A phenylalanine on one of the target's helices, flanked by a methionine and a tyrosine, gave this site a hydrophobic patch amid serines, glycines and charged side chains. The target was a DUF4325 domain-containing protein from Vibrionaceae, and the binder was a 90-residue minibinder that faced it with four β-strands. All structures and all shifts in binding described here came from computation, and none was measured.

Target sequence: MKMYNIGKQFDDEPASRYYTDTQNRSAEVFRERVLKPLLIDQYVEPIVFILDDDVEGYGSSFLTESFAGLVKYGYIQAHELQSRFKLAFKNPMFRFYADRIRDFINESIYQYEEYNTSPKSSPEQVRECILPPNVLQLSPFNKQEFVIV

Starting binder: MALDGIYHFQARVRRDDGRPHDDDVNLVIRGNRVKVFVDRDDIPRTIVFSFPLSPEDVRRRISVERIEERVYEALRRSPGDLRRIVRELQ

Predicted complex (target, then binder):
Amino acid sequence: MKMYNIGKQFDDEPASRYYTDTQNRSAEVFRERVLKPLLIDQYVEPIVFILDDDVEGYGSSFLTESFAGLVKYGYIQAHELQSRFKLAFKNPMFRFYADRIRDFINESIYQYEEYNTSPKSSPEQVRECILPPNVLQLSPFNKQEFVIV
Amino acid sequence: MALDGIYHFQARVRRDDGRPHDDDVNLVIRGNRVKVFVDRDDIPRTIVFSFPLSPEDVRRRISVERIEERVYEALRRSPGDLRRIVRELQ
Repeated sequence: MKMYNIGKQFDDEPASRYYTDTQNRSAEVFRERVLKPLLIDQYVEPIVFILDDDVEGYGSSFLTESFAGLVKYGYIQAHELQSRFKLAFKNPMFRFYADRIRDFINESIYQYEEYNTSPKSSPEQVRECILPPNVLQLSPFNKQEFVIV
Repeated sequence: MALDGIYHFQARVRRDDGRPHDDDVNLVIRGNRVKVFVDRDDIPRTIVFSFPLSPEDVRRRISVERIEERVYEALRRSPGDLRRIVRELQ
């Protein structure tokens, strides 16, 4: 099973929705350039996301627009998305964020909007922005000391 | 340590439009620091700030409920004014 480290590979303070808010560190970028490739386009097996490495907390806006945005923009049904990833943390406080991610996905309305015509989104800029070369890198997961949900 | 945790409450805050708004507030307490995540219903980004617990608060063993009350009152008194909110909590 492979892992993705949100704090080390994407952002250590994930808190905003759209490219116009925090550009390369926004949920819109995380969704389109990390989650969609890994969980939709190139998906082969469940991926473990590490929640608490260098991250003290998550904005609800970030979690909603990234993970639940996959459902909102019609890339995948909620129940199918839930089976494609696991959430891992060493600090048991982060169960709170894991639960929020699962709940936001379940509350999302499938295909509520079309991404390419969404008025607050920046699809062209998101597609073209330059990200670190390791932004899609998956690593072997060592489950020692993690809570996995 | 005793207060370490993640706490959540809803804050009903009246803003400049005169209408009540329900803000989602998440407190992350680690040691003597409180990090606050506020998701307002009228803007698309989370407001993030932090403040230390005062030495007096620590000596008096302030409760999480009291911390929540202080954050709530700061948000109510200075809606949208982050610098004033942070100053008030210090």

At the start, binder Ile6, His8 and Asn26 gathered around that phenylalanine, target Phe96. Binder Asp24 and Lys35 formed salt bridges, Phe37 and Asp39 met the target's Gly57 to Ser61 stretch, and the fourth strand ran along its Glu13 to Tyr18 loop. Each design made one substitution in the parent sequence, meaning the best sequence so far, and was compared with it.

D24T, in the second strand, made the modelled interaction weaker. Binder Asp24 had formed a salt bridge with target Arg100 and a hydrogen bond with target Ser60, whereas threonine only grazed Arg100. New contacts elsewhere, including a salt bridge from binder Arg30 to target Glu56, did not compensate, which suggested that the carboxylate mattered here.

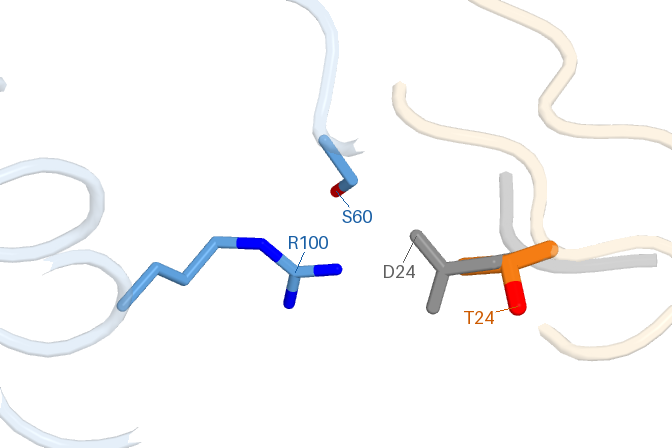
D24T near target Ser60 and Arg100, with the old side chain in gray, the new one in orange and target residues in blue. Here and below, any dashes link polar atoms that lie close in one sampled model; the text counts only contacts that most of the models share.

V48E, in the fourth strand, came out behind in the prediction. Valine had rested against target Glu13. The glutamate reached target Ala15 but brought its negative charge close to that of Glu13, so a small nonpolar contact was probably traded for repulsion.

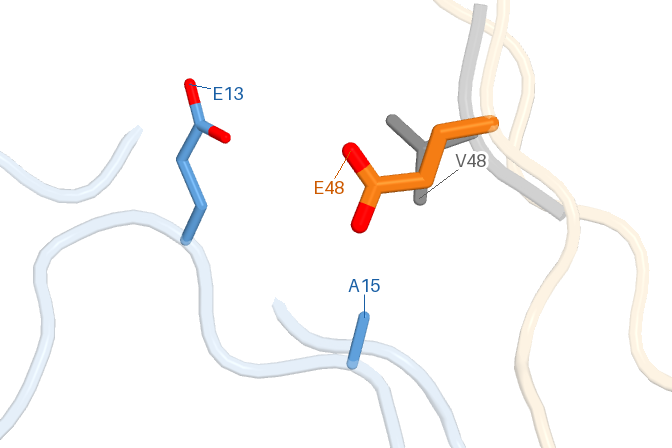
V48E beside target Glu13 and Ala15.

With K35I, in the third strand, predicted binding weakened. The lysine had made salt bridges to target Glu13 and Glu56 while lying against the latter. The variant could not be placed reliably on the target, so its contacts were unknown, but removing a positive charge from between these acids was a plausible cause.

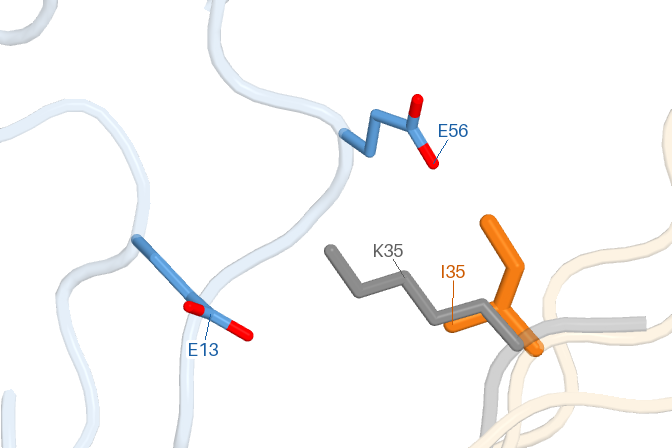
K35I with target Glu13 and Glu56.

I6W, in the first strand, fell behind the parent sequence in the prediction. Isoleucine had nestled against target Met93, Phe96 and Tyr97, and no dependable binding arrangement emerged with tryptophan. Although also hydrophobic, its broad, rigid ring may have been the wrong shape for that space.

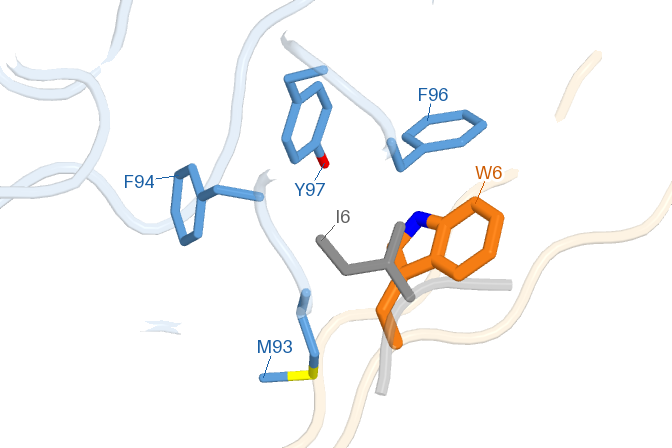
I6W among target Met93, Phe94, Phe96 and Tyr97.

The third-strand substitution D39N gave a weaker modelled interaction. Aspartate had hydrogen-bonded to the side chains and backbones of target Ser60 and Ser61, and asparagine kept these bonds except the one to the Ser60 backbone. The serines lay at the start of a helix, where free backbone NH groups commonly welcome a negative charge, so a neutral amide was probably a poorer partner.

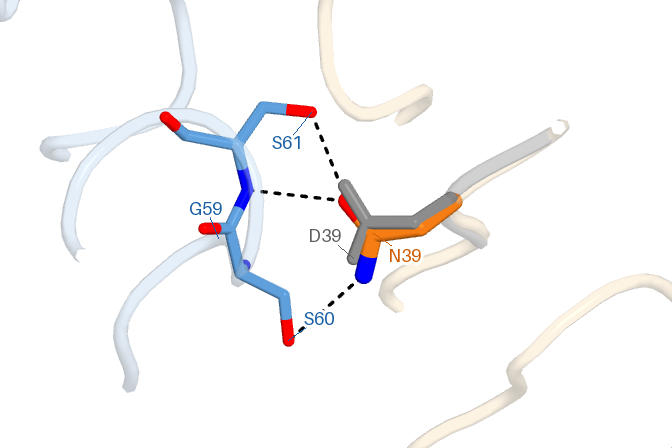
D39N next to target Gly59, Ser60 and Ser61.

I47L, in the fourth strand, came out far behind in the prediction. Binder Ile47 had no persistent contact with the target, and the leucine variant's position on the target was uncertain, so contacts did not explain the loss. One possibility was that the β-branched isoleucine helped hold the strand in shape for its neighbors Thr46 and Val48.

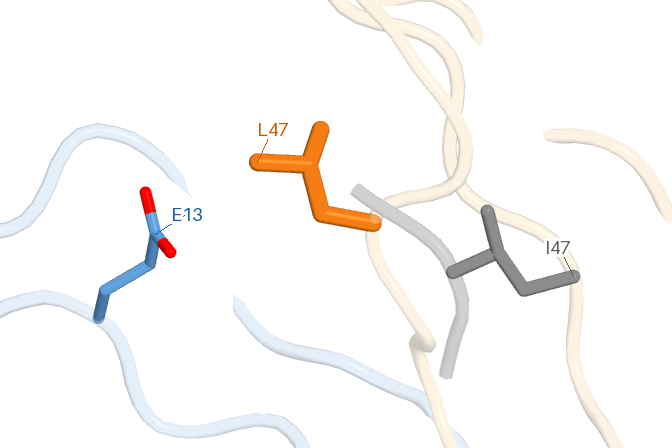
I47L laid onto the earlier design's pose, with target Glu13.

R40L, in the third strand, made the modelled interaction much stronger. Neither arginine nor leucine touched the target consistently, so the effect appeared indirect. Binder Phe37 spread onto target Ala15 and Gly59, and binder Arg33 gained a salt bridge to target Glu56. Some contacts disappeared, including the hydrogen bond from binder Asp39 to the side chain of target Ser60. Leucine may have changed how the sheet sat, though the contacts gave no clear reason for so large a gain. This design became the parent sequence.

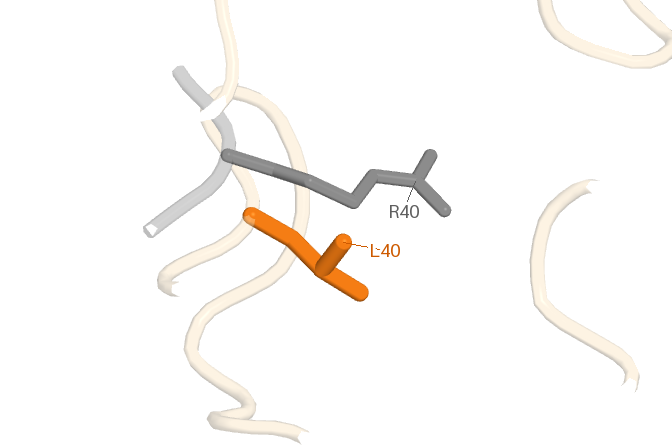
R40L on the binder, with no target residue close enough to be drawn.

D39N, now made alongside Leu40, left predicted binding much weaker. In this parent sequence, the aspartate bonded to the backbones of target Ser60 and Ser61 and to the Ser61 side chain, while the asparagine variant yielded no trustworthy complex. A loss in both backgrounds supported the inference that the start of this helix preferred a carboxylate.

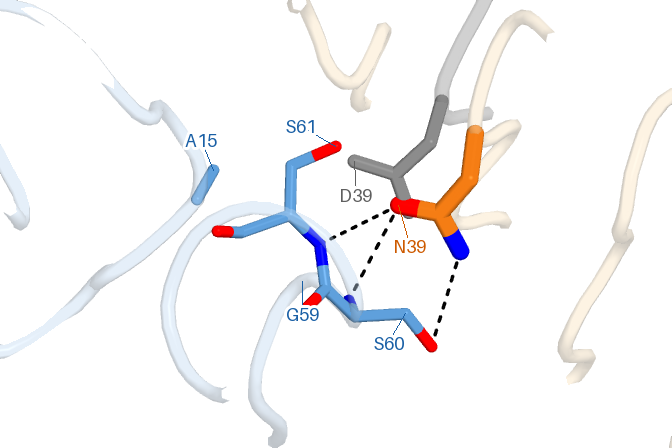
D39N with target Ala15, Gly59, Ser60 and Ser61.

V48F put the design far behind in the prediction. Phenylalanine kept valine's contact with target Glu13 and added Ala15, but binder Lys35 stopped lying against target Glu56, as had also happened with V48E. A larger side chain here may have disturbed the neighboring strand's fit despite touching more of the target.

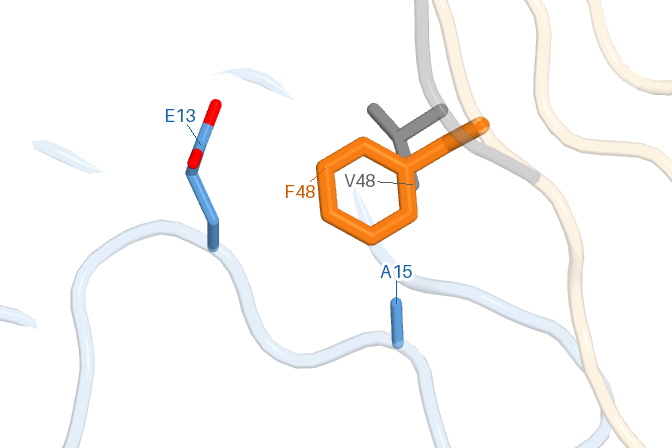
V48F beside target Glu13 and Ala15.

With V48A, the modelled interaction was also much weaker. Alanine scarcely reached target Glu13, and binder Pro44 lost a contact with target Lys120. Together, the glutamate, phenylalanine and alanine results suggested that the position suited valine's intermediate size and perhaps its strand-favoring β-branch, which all three lacked.

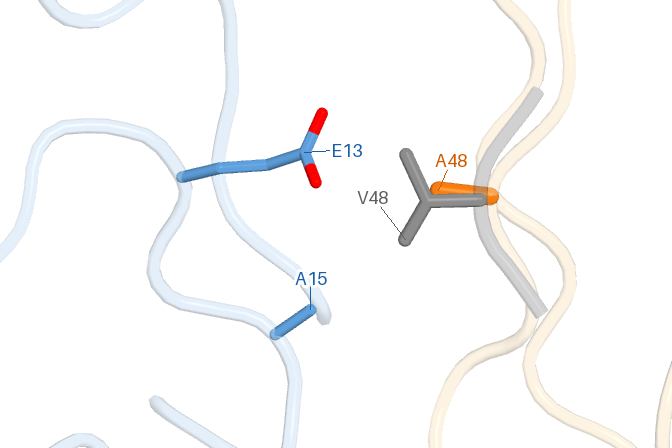
V48A beside target Glu13 and Ala15.

F37L, in the third strand, trailed the parent sequence by a wide margin in the prediction. The phenylalanine had covered target Ala15, Gly57, Tyr58 and Gly59, and leucine retained only Tyr58. Glycines leave the backbone exposed, and a flat aromatic ring probably lay across that surface better than a smaller, branched side chain could.

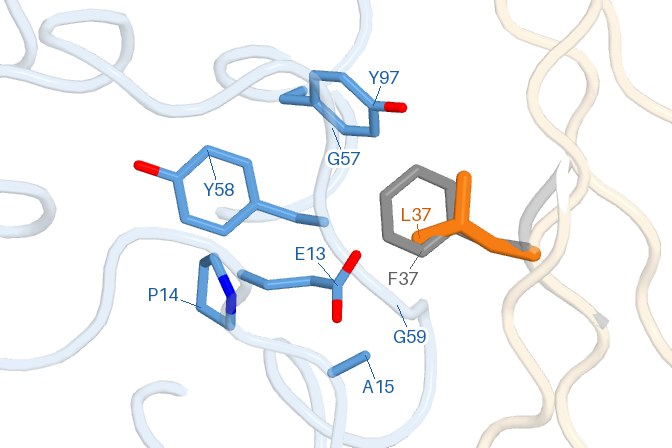
F37L among target Glu13, Pro14, Ala15, Gly57, Tyr58, Gly59 and Tyr97.

I6M weakened the modelled interaction. Methionine kept isoleucine's contacts with target Met93, Phe96 and Tyr97 and added Phe94. The fourth strand gained contacts too, although binder Asp39 no longer sat snugly against target Ser60. These changes did not readily explain the result, but with I6W it hinted that a compact, β-branched residue served better than one with longer reach.

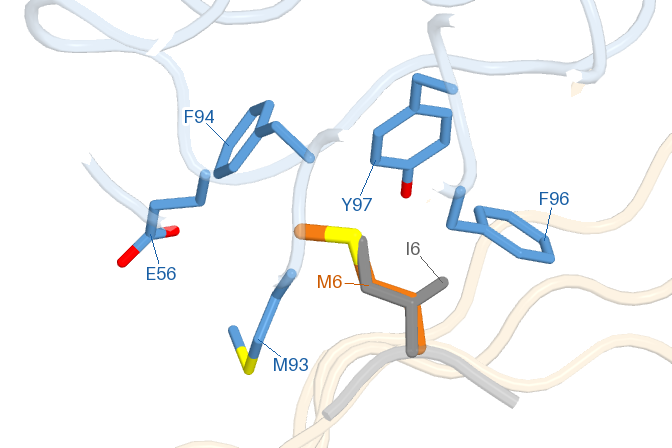
I6M among target Glu56, Met93, Phe94, Phe96 and Tyr97.

The first-strand substitution H8S came out far behind in the prediction. Histidine had leaned on target Phe96, whereas serine hydrogen-bonded to target Arg100, as binder Asn26 now did too. Binder Phe37 also slipped off target Ala15 and Gly59. The new polar bonds apparently could not replace the lost ring contacts.

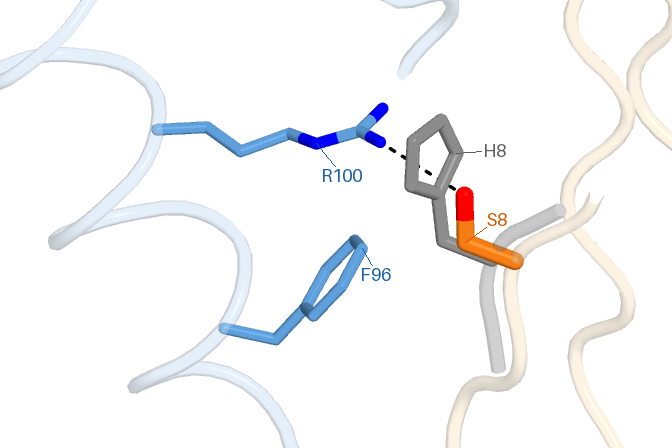
H8S near target Phe96 and Arg100.

P44G, at the start of the fourth strand, came out ahead in the prediction. Proline had pressed against target Tyr18 and Lys120, and glycine only brushed these and Asp21. In the adjoining loop, however, binder Asp41 gained a salt bridge to target Arg17 and a hydrogen bond to target Ser61, and the backbone of binder Asp42 bonded to target Lys120. Glycine's flexibility probably let the loop settle against the target. The R40L/P44G design became the parent sequence.

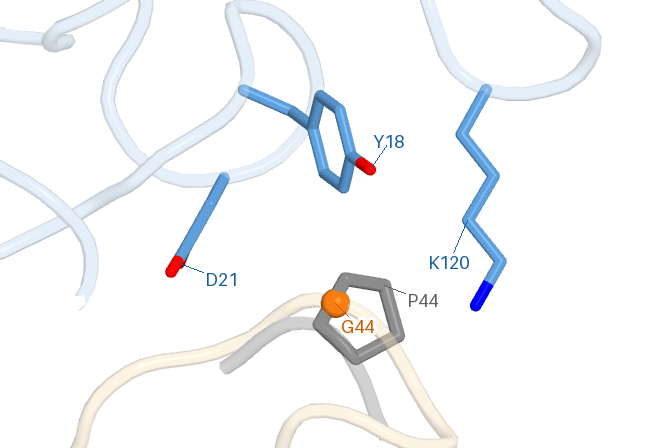
P44G with target Tyr18, Asp21 and Lys120.

I43D, in that same loop, left predicted binding essentially unchanged. Isoleucine had only skimmed target Lys120, and the aspartate sat near the like charge of target Asp21. The salt bridge from binder Asp41 to target Arg17 was lost, while binder Asn26 regained contact with target Phe96, among other shifts. Gains and losses may have cancelled, and the substitution was not kept.

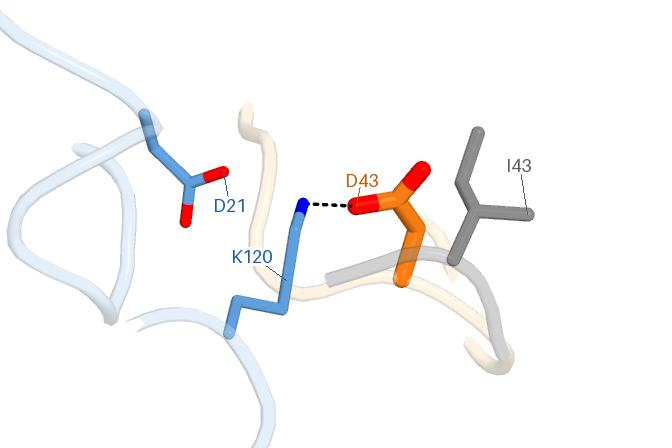
I43D near target Asp21 and Lys120.

With R61P, in another binder loop, the modelled interaction got weaker. Neither residue made lasting contact with the target, so the interface offered no explanation. Proline may have restricted the binder's own backbone unfavorably.

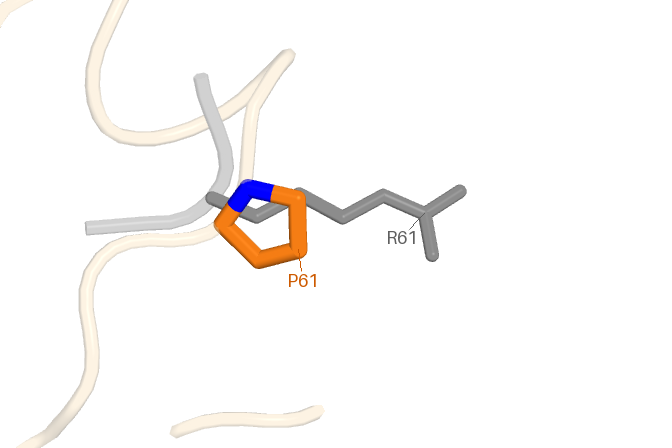
R61P on the binder, with no target residue near enough to be drawn.

The best design overall was R40L/P44G, which came out far ahead of the start in the prediction and had a confidently modelled interface.

Final binder: MALDGIYHFQARVRRDDGRPHDDDVNLVIRGNRVKVFVDLDDIGRTIVFSFPLSPEDVRRRISVERIEERVYEALRRSPGDLRRIVRELQ

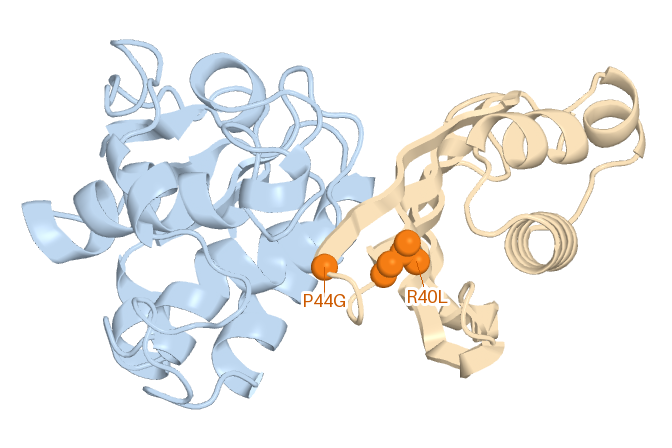
The whole final complex, with the target in pale blue, the binder in pale orange and the R40L/P44G substitutions as orange spheres.

The predictions favored a binder with closely fitted side chains on its sheet: compact Ile6 against target Met93, Phe96 and Tyr97, a ring such as His8 against target Phe96, aromatic Phe37 over target Ala15 and Gly57 to Gly59, and Val48 beside target Glu13. They also favored matched charges, with binder Asp24 facing target Arg100, binder Lys35 between target Glu13 and Glu56, and the carboxylate of binder Asp39 at target Ser60 and Ser61. Binder Asn26 and Thr46 supplied further hydrogen bonds but were never varied.

The predicted gains came from the edge of this core, through leucine at binder position 40 and glycine at 44, neither of which made much contact itself. The predictions argued against neutralizing the paired charges, replacing the rings at 8 and 37 with smaller groups, giving up the β-branched residues at 6, 47 and 48, or placing proline at 61, and they did not reward a side chain simply for touching more of the target.